Interviewer: Which surface of the target does the binder cover?

Designer: The target is a YopX protein domain-containing protein from Alphaproteobacteria, possibly just one domain of it. The binder, an antibody Fv, covers its N-terminal segment and a neighboring patch of strands and loops rich in lysine.

Interviewer: The target sequence is: MKFNYELYKINWEDICSDSGWATDTEFDRMDVSHCISIGFIYRKTKDYIWIFSSYEIDSMGEITFGDRTVIPANNIKTMEKING

The starting antibody is: VH: QVQLQESGPGLVKPSETLSLTCTVSGGFFSFGDDDWGWIRQPPGKGLEWIGSIYYGGTTYYNPSLKSRVTISVDTSKNQFSLKMNSMTAADTAVYYCARVFVEINGGRPPHVDAALDYWGQGTLVTVSS VL: QSALTQPPSVSGAPGQRVAISCTGSSANTGGSPAIHWYQQLPRTAPKLLIYGNDPWDSGVPDRFSGSQSGTSASLVITGLQPEDEADYFCQSFEDSTGLVVFGTGTKVTVL

Modelled complex:
Amino acid sequence: MKFNYELYKINWEDICSDSGWATDTEFDRMDVSHCISIGFIYRKTKDYIWIFSSYEIDSMGEITFGDRTVIPANNIKTMEKING
Amino acid sequence: QVQLQESGPGLVKPSETLSLTCTVSGGFFSFGDDDWGWIRQPPGKGLEWIGSIYYGGTTYYNPSLKSRVTISVDTSKNQFSLKMNSMTAADTAVYYCARVFVEINGGRPPHVDAALDYWGQGTLVTVSS
Amino acid sequence: QSALTQPPSVSGAPGQRVAISCTGSSANTGGSPAIHWYQQLPRTAPKLLIYGNDPWDSGVPDRFSGSQSGTSASLVITGLQPEDEADYFCQSFEDSTGLVVFGTGTKVTVL
Repeated sequence: MKFNYELYKINWEDICSDSGWATDTEFDRMDVSHCISIGFIYRKTKDYIWIFSSYEIDSMGEITFGDRTVIPANNIKTMEKING
Repeated sequence: QVQLQESGPGLVKPSETLSLTCTVSGGFFSFGDDDWGWIRQPPGKGLEWIGSIYYGGTTYYNPSLKSRVTISVDTSKNQFSLKMNSMTAADTAVYYCARVFVEINGGRPPHVDAALDYWGQGTLVTVSS
Repeated sequence: QSALTQPPSVSGAPGQRVAISCTGSSANTGGSPAIHWYQQLPRTAPKLLIYGNDPWDSGVPDRFSGSQSGTSASLVITGLQPEDEADYFCQSFEDSTGLVVFGTGTKVTVL
């Protein structure tokens, strides 16, 4: 089996939480996390994208995937294919 | 949401080149480089895929039309275009532009699937002398 | 090229179950490709209705579903309604060639 995954730069938003106590003014300043991820697309559906940023290939050509993230599609702002 | 609108001449003379533009507006392009397609439907008949253009500019065309079709993208104008040479009466049809949704399934090797999730309203092109 | 064959027409009374078949000429990719379905109301553009076996989005009524076995797929409408009168097209995608193949189309008539 050959490596067939394409590399992307993904701009997305993640949940942000804080278990501490805050005033209304402090809470109003709270925002989502604005994330940039760089990874290969393992799987993409209507609802989700699976990416990985590390991998190992053994002597039999078997791939093990590392640094894996599943991102809700609705949280993605941009995706850019990285060539090369 | 995403809206697509075809524009171009409704009447083309035999042997001339059809040139259509699809303008993409509204909505949110969730996955960066989106993929685009052209489809046609002769009056009272079925759907015929003409071709698609994918991220990076790779194009695929219906083999029966490939010799006379060109699809291109102008990302600065949010437009993509169809040119079809040597038009004949058999090319009279409603022409649709559409967005291609691409699904990537993990595996060894990964498997790709695709469907057309947003369509323009269509524009009738008549080829007549 | 690969072809997807559909019956030219299917009819049913309101409330009935109808099924539209979509049959491929061959499956060369280590299994049957998923089949997607489009609804085309009179004088309108096609709309993606079913992706694989399931409604594409929440705007698609629950009475629509897909099923697939081997090289054959079906669009199933349970509880046919007058507004379902339309043309329906199946579609496959050939991963190795990038080709999009549409079925021959089926007119659904509500009696």

How should I read the results?

Designer: Every structure and every effect on binding here is computed, and none is measured. H: and L: mark the antibody's heavy and light chains, each numbered sequentially, while target residues have no prefix. Each variant is compared with the parent, the best design so far.

Interviewer: Start with H:E103L/H:I104Y in CDR-H3. H:E103 grazes K44 and T45, while H:I104 rests against R43 and K44 and forms a backbone hydrogen bond with K44. Does this pair cost us binding?

Designer: Yes, predicted binding drops. The variant has no reliable pose to inspect. A bulky tyrosine might disturb the backbone pairing, but either mutation could be responsible.

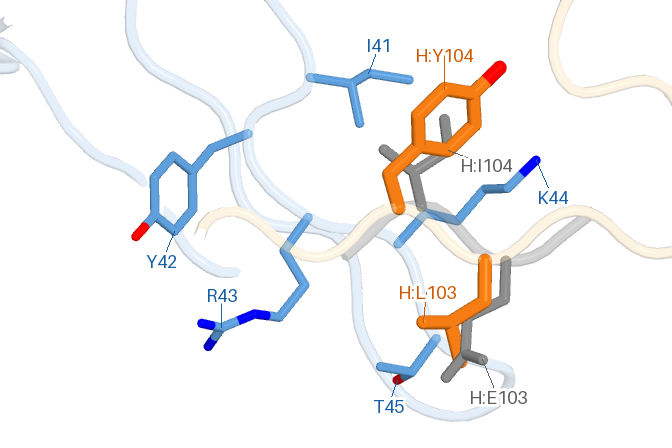
H:E103L/H:I104Y beside target residues I41 through T45, with old side chains gray, new ones orange and the target's residues blue. Dashes in these pictures mark polar contacts in a single prediction; a bond that most other predictions lack is treated as absent in the text.

Interviewer: In H:F28D/H:F31W/H:I104Q/H:G106W, H:I104 changes again. H:F28 brushes I76 and K77, H:F31 has no stable contact, and H:G106 pairs backbones with Y42. Does binding survive intact?

Designer: No, it is predicted to weaken, and the placement is uncertain. Both residues that pair with the target's backbone change, which may matter, but the mutations can't be separated.

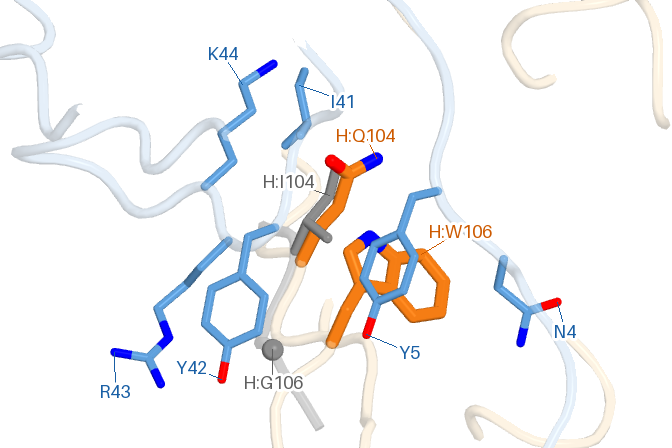
H:G106W and H:I104Q near N4, Y5 and I41 through K44.

Interviewer: H:D33A/H:I104T removes an aspartate that skims M79 and shrinks the isoleucine on R43 and K44. Is it an upgrade?

Designer: No, a predicted downgrade, again without a dependable pose. Threonine keeps isoleucine's branching but offers less nonpolar surface, which may suit the hydrocarbon stems of those side chains less well. H:D33A could also contribute.

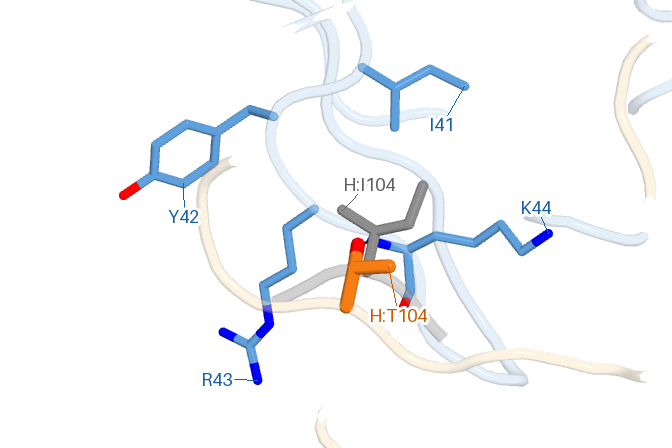
H:I104T beside I41, Y42, R43 and K44.

Interviewer: H:Y55 lies against E6 and K81, and H:F101 against T45 and K46. Does H:Y55F/H:F101H cost anything?

Designer: No, computed binding holds about level, so we keep the parent. H:F55 contacts Y8 and K81, H:H101 retains K46, and H:E103 gains a hydrogen bond to the K46 backbone. Both positions still have rings, which may explain the tolerance.

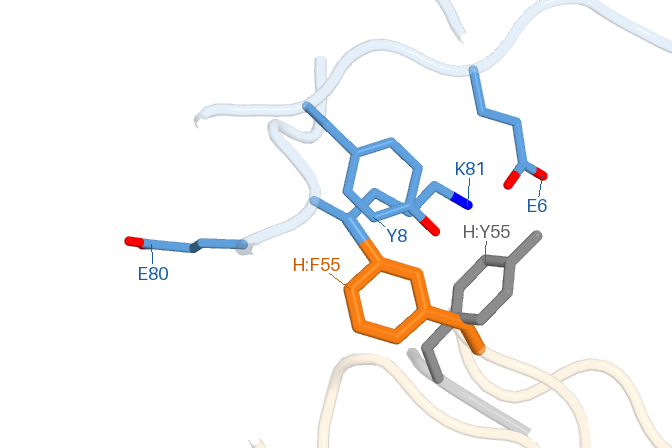
H:Y55F among E6, Y8, E80 and K81.

Interviewer: H:E103R/H:I104Q returns to the residues alongside R43, K44 and T45. Does binding come through intact?

Designer: No, the prediction is far weaker, with no trustworthy pose. Arginine brings positive charge to an already positive stretch, and glutamine replaces a hydrophobic contact with a polar one. Either could hurt.

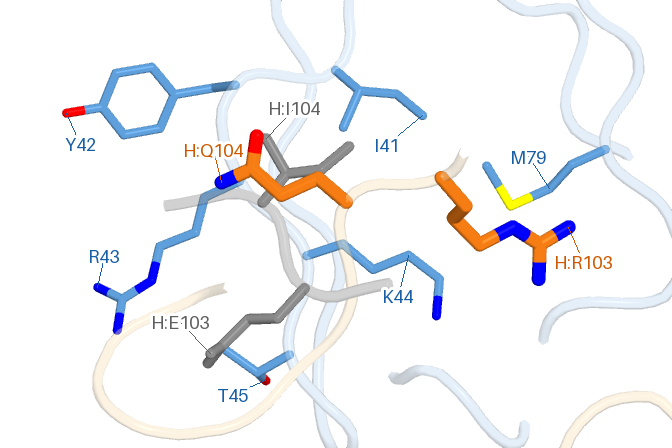
H:E103R/H:I104Q near I41 through T45 and M79.

Interviewer: What about H:F28P alone, in CDR-H1, where the phenylalanine only brushes I76 and K77? An upgrade?

Designer: Yes, a predicted upgrade, and it becomes the parent. Proline just grazes K77, and H:P110 loses its contact with N4, so the contacts don't explain the gain. Proline may help by restricting the loop's shape.

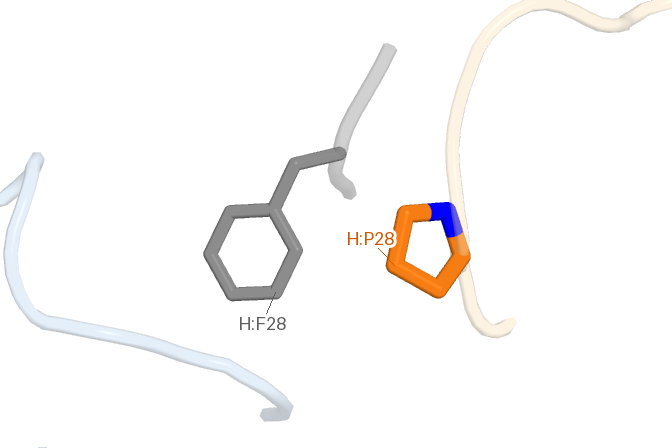
H:F28P, with the old binder laid onto the new pose and no target residue close enough to draw.

Interviewer: Next is H:D33Y/H:G107A/H:R108H/H:P110R. H:D33 skims M79 through K81, the H:G107 backbone bonds to Y5, and H:P110 rests on Y5. H:R108 has a salt bridge with E62 and a hydrogen bond to the G61 backbone. Is there a cost?

Designer: Yes, modelled binding falls, and the pose shifts. H:Y33 settles among K44, I49, A73, I76 and M79, while H:R110 bonds to the N4 and I41 backbones. But the old bonds from positions 107 and 108 disappear, and H:Y55 leaves K81. The new contacts apparently don't repay those losses.

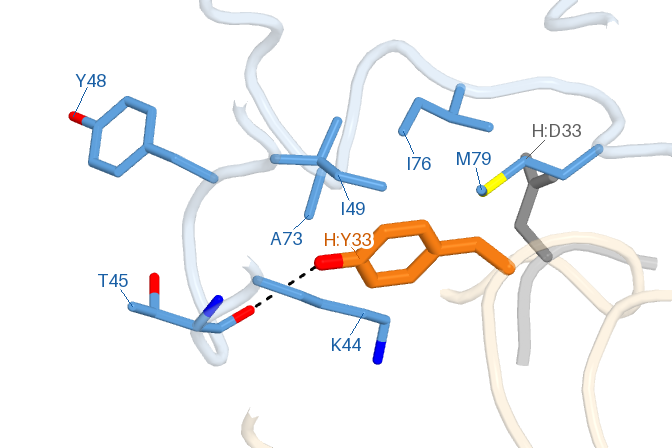
H:D33Y near K44, T45, I49, A73, I76 and M79, with the old binder laid onto the new pose.

Interviewer: H:G106 holds Y42 through its backbone alone, and H:V112 has no lasting contact. Does binding survive H:G106L/H:V112Y?

Designer: Yes, and it is predicted to improve, so both mutations carry forward. H:L106 keeps the Y42 bond and packs against F3 and Y5. H:Y112 covers M1 and F3 and bonds to the K2 backbone. Burying this hydrophobic N-terminal patch probably outweighs the loss of the salt bridge between H:R108 and E62.

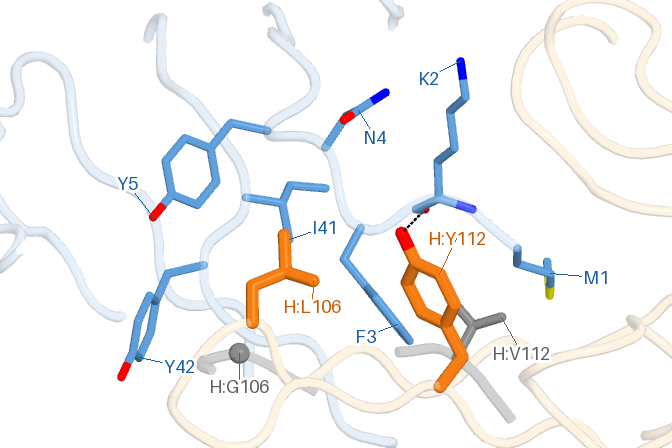
H:G106L/H:V112Y with M1 through Y5, I41 and Y42.

Interviewer: In CDR-L3, L:F93 sits against M1. Is L:F93Y an upgrade?

Designer: No, a large predicted downgrade. The tyrosine makes no stable contact, and L:S96 loses its backbone bond with M1. The added hydroxyl may be too bulky or too polar for the space around the methionine.

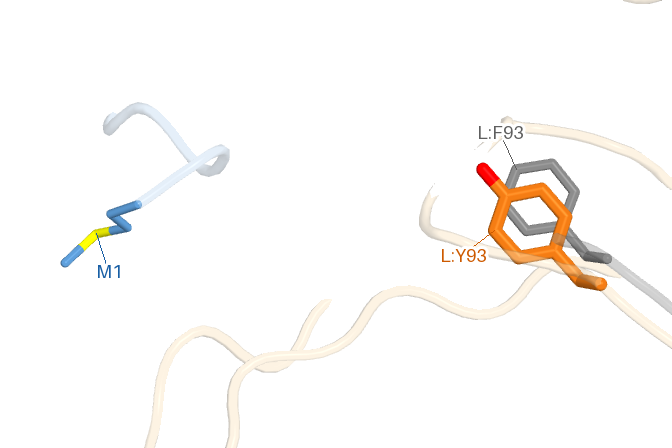
L:F93Y beside M1.

Interviewer: H:Y55H/H:F101Q/L:W56Y/L:G98I spans both chains. H:Y55 contacts Y8 and K81, H:F101 contacts T45 and K46, L:W56 packs against and bonds to K46, and L:G98 grazes M1. Do we lose binding?

Designer: Yes, heavily in the prediction, and no convincing pose emerges. Both aromatic partners of K46 change together, perhaps leaving its long side chain poorly supported, but no mutation can be singled out.

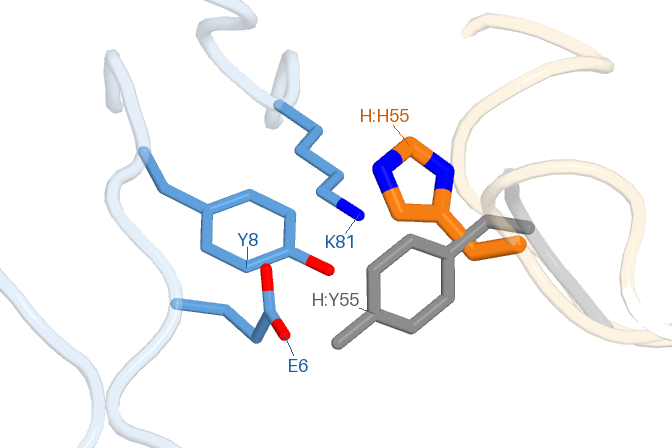
H:Y55H near E6, Y8 and K81, with the variant laid onto the earlier design's pose.

Interviewer: H:Y112 covers M1 and F3 and bonds to K2. Does binding stay intact with H:Y112R?

Designer: No, computed binding weakens and the pose moves. Arginine finds no steady partner. H:L106 slides from F3 toward Y42 and R43, H:Y60 leaves M1 and H:I104 leaves I41, though H:D33 gains a bond to the M79 backbone. A flexible, charged side chain seems a poor replacement for a ring on this hydrophobic patch.

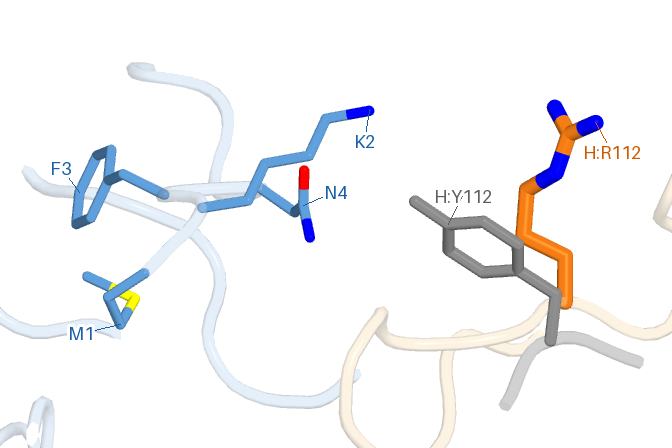
H:Y112R with M1, K2, F3 and N4.

Interviewer: H:N105 makes only light contact with Y42 and R43. Is H:N105K a step up?

Designer: No, a big step down in predicted binding. Lysine doesn't engage the target, and neighboring H:L106 loses F3, Y5 and its backbone bond with Y42, leaning on Y42 and R43 instead. Repulsion from R43 or a changed turn could be displacing the loop.

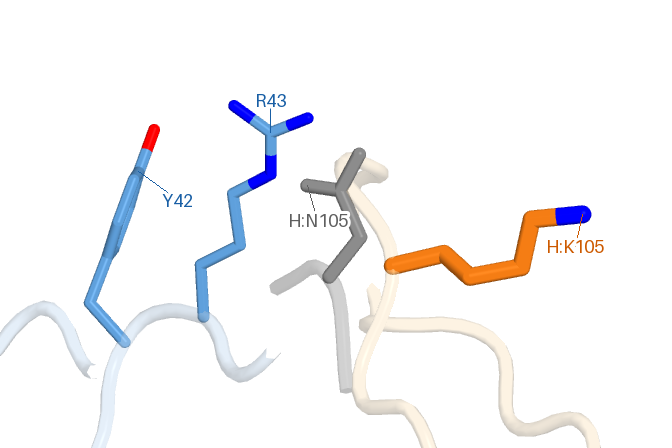
H:N105K beside Y42 and R43.

Interviewer: H:G107 now just brushes Y42. Does H:G107D cost us anything?

Designer: Yes, a great deal of predicted binding. Aspartate has no stable contact, and H:L106 again loses F3 and the Y42 backbone bond, though it packs against Y42. The turn may need a backbone shape that glycine adopts most easily.

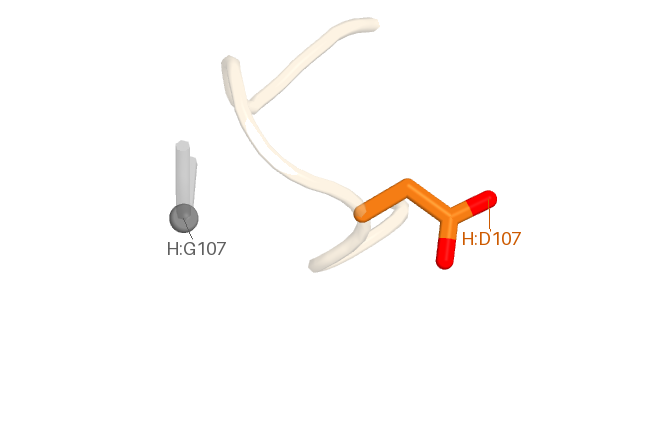
H:G107D, with the old binder laid onto the new pose and no target residue near enough to show.

Interviewer: Consider H:G32K/H:G57E/H:F101W/H:L106M. Neither glycine has a steady contact. H:F101 lies on T45 and K46, and H:L106 covers F3 and Y5 while bonding to Y42. Does binding survive?

Designer: Yes, and modelled binding improves, making this the parent. H:W101 extends to K44, H:M106 adds packing with N4 and Y42 while keeping the bond, and the L:P55 backbone now bonds to K46. H:K32 and H:E57 stay unengaged. A broader ring and a more flexible hydrophobic chain plausibly fit better, though the credit belongs to the whole set.

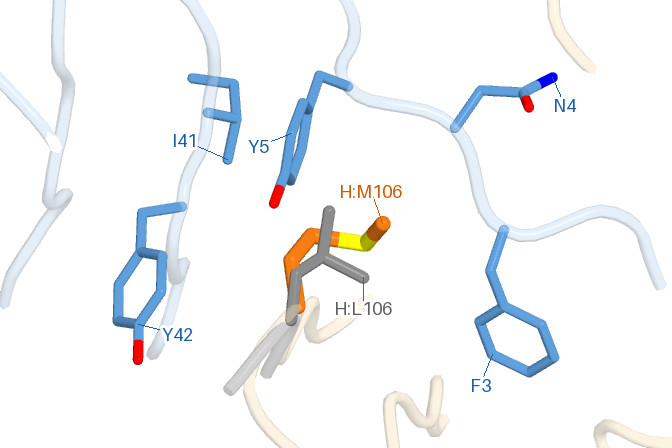
H:L106M among F3, N4, Y5, I41 and Y42.

Interviewer: H:Y112L/L:D95K changes the tyrosine on M1, K2 and F3, plus an aspartate that pairs backbones with M1 and touches F3. An upgrade?

Designer: No, predicted binding is far worse. Leucine still reaches M1 and F3 but loses the K2 bond, and L:K95 disengages. New contacts from H:F29 to M79 and H:N105 to R43 don't compensate. The lost hydrogen bonds may matter, as may placing lysine near the positive N-terminus.

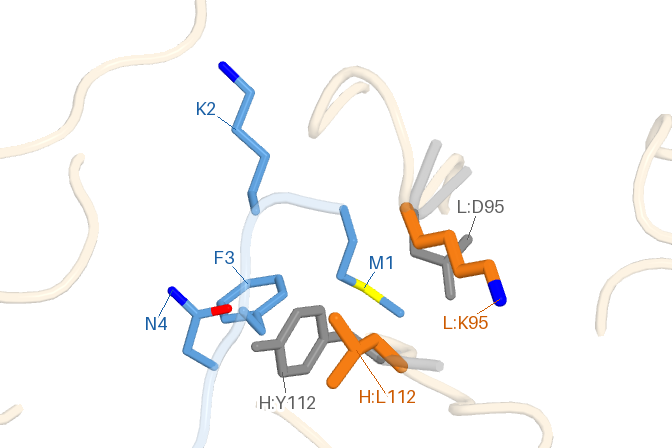
H:Y112L/L:D95K around M1, K2, F3 and N4.

Interviewer: H:S30 has no regular contact, while H:M106 nestles among F3, N4, Y5 and Y42. Does H:S30F/H:M106F carry a cost?

Designer: Yes, computed binding declines. H:F30 gains M79 and E80, and H:F106 keeps all of methionine's partners, so the contacts don't account for it. A rigid ring might fit less comfortably at either position.

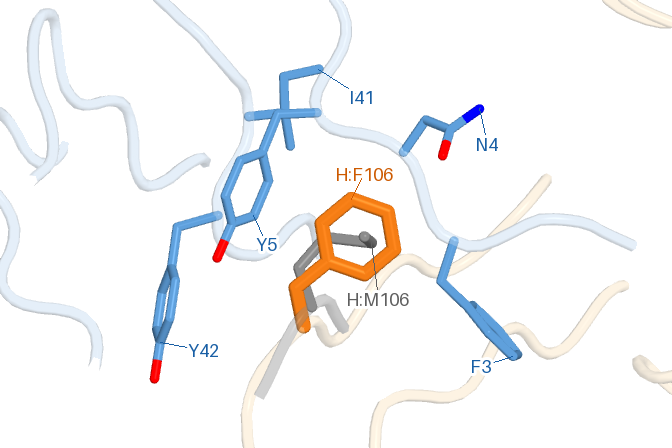
H:M106F among F3, N4, Y5, I41 and Y42.

Interviewer: H:D33 now lies against E80 and K81 and bonds to the K81 backbone. H:R108 only skims G61, E62 and I63. Does binding withstand H:D33Y/H:R108F?

Designer: No, it is predicted to weaken sharply. H:Y33 keeps the same contacts, but H:F108 finds none, H:W101 loses K44, and L:P55 loses its K46 bond. Removing charges that complement K81 and E62 may contribute, though the two effects can't be separated.

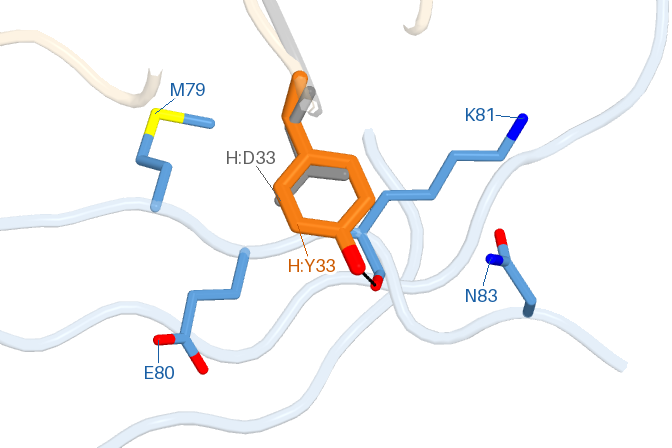
H:D33Y near M79, E80, K81 and N83.

Interviewer: H:G107 still only grazes Y42. Is H:G107S an upgrade?

Designer: No, a predicted downgrade. Serine brushes Y42 and R43, and H:R108 regains a bond to the G61 backbone. Those contacts don't explain the decline, but it fits the idea that this turn prefers glycine.

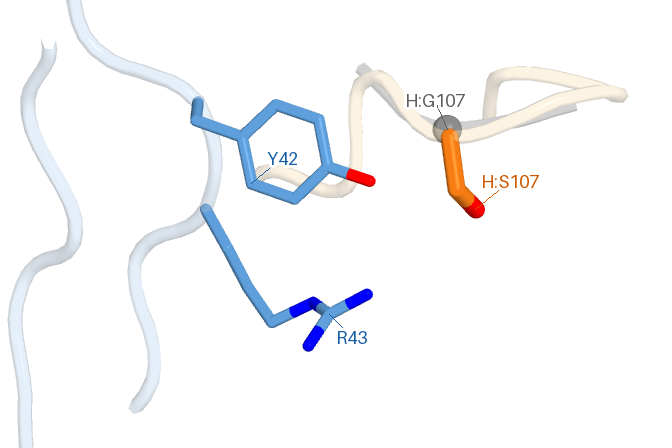
H:G107S beside Y42 and R43.

Interviewer: Which design comes out best overall?

Designer: The one carrying H:F28P/H:G32K/H:G57E/H:F101W/H:G106M/H:V112Y. Its predicted binding is far better than the starting antibody's, and its interface is modelled with confidence.

Its sequence is: VH: QVQLQESGPGLVKPSETLSLTCTVSGGPFSFKDDDWGWIRQPPGKGLEWIGSIYYGETTYYNPSLKSRVTISVDTSKNQFSLKMNSMTAADTAVYYCARVWVEINMGRPPHYDAALDYWGQGTLVTVSS VL: QSALTQPPSVSGAPGQRVAISCTGSSANTGGSPAIHWYQQLPRTAPKLLIYGNDPWDSGVPDRFSGSQSGTSASLVITGLQPEDEADYFCQSFEDSTGLVVFGTGTKVTVL

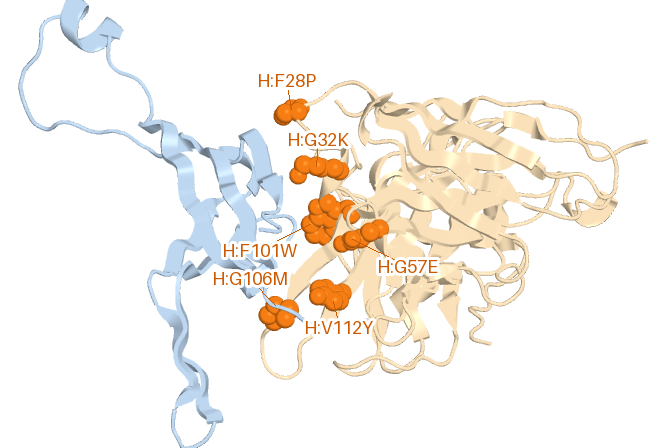
The whole final complex, with the target pale blue, the binder pale orange and side chains that differ from the start as orange spheres.

Interviewer: So what does this target want from a binder?

Designer: The predictions favor backbone pairing with Y42 and K44, combined with hydrophobic cover over M1, F3 and Y5. Here that means isoleucine at H:104, a flexible nonpolar residue such as methionine at H:106, tyrosine at H:112 and phenylalanine at L:93. L:D95 and L:S96 hold the M1 backbone. Aromatic rings at H:101 and L:56 flank K46, while H:D33 and H:Y55 meet K81.

They also favor keeping H:N105 and H:G107, which hardly touch the target but appear to position H:106. The things to avoid are added positive charge beside R43 or the N-terminus, a hydroxyl at L:93, and a side chain at H:107. Every variant replacing H:I104 also fares worse in the predictions, although none changes it alone.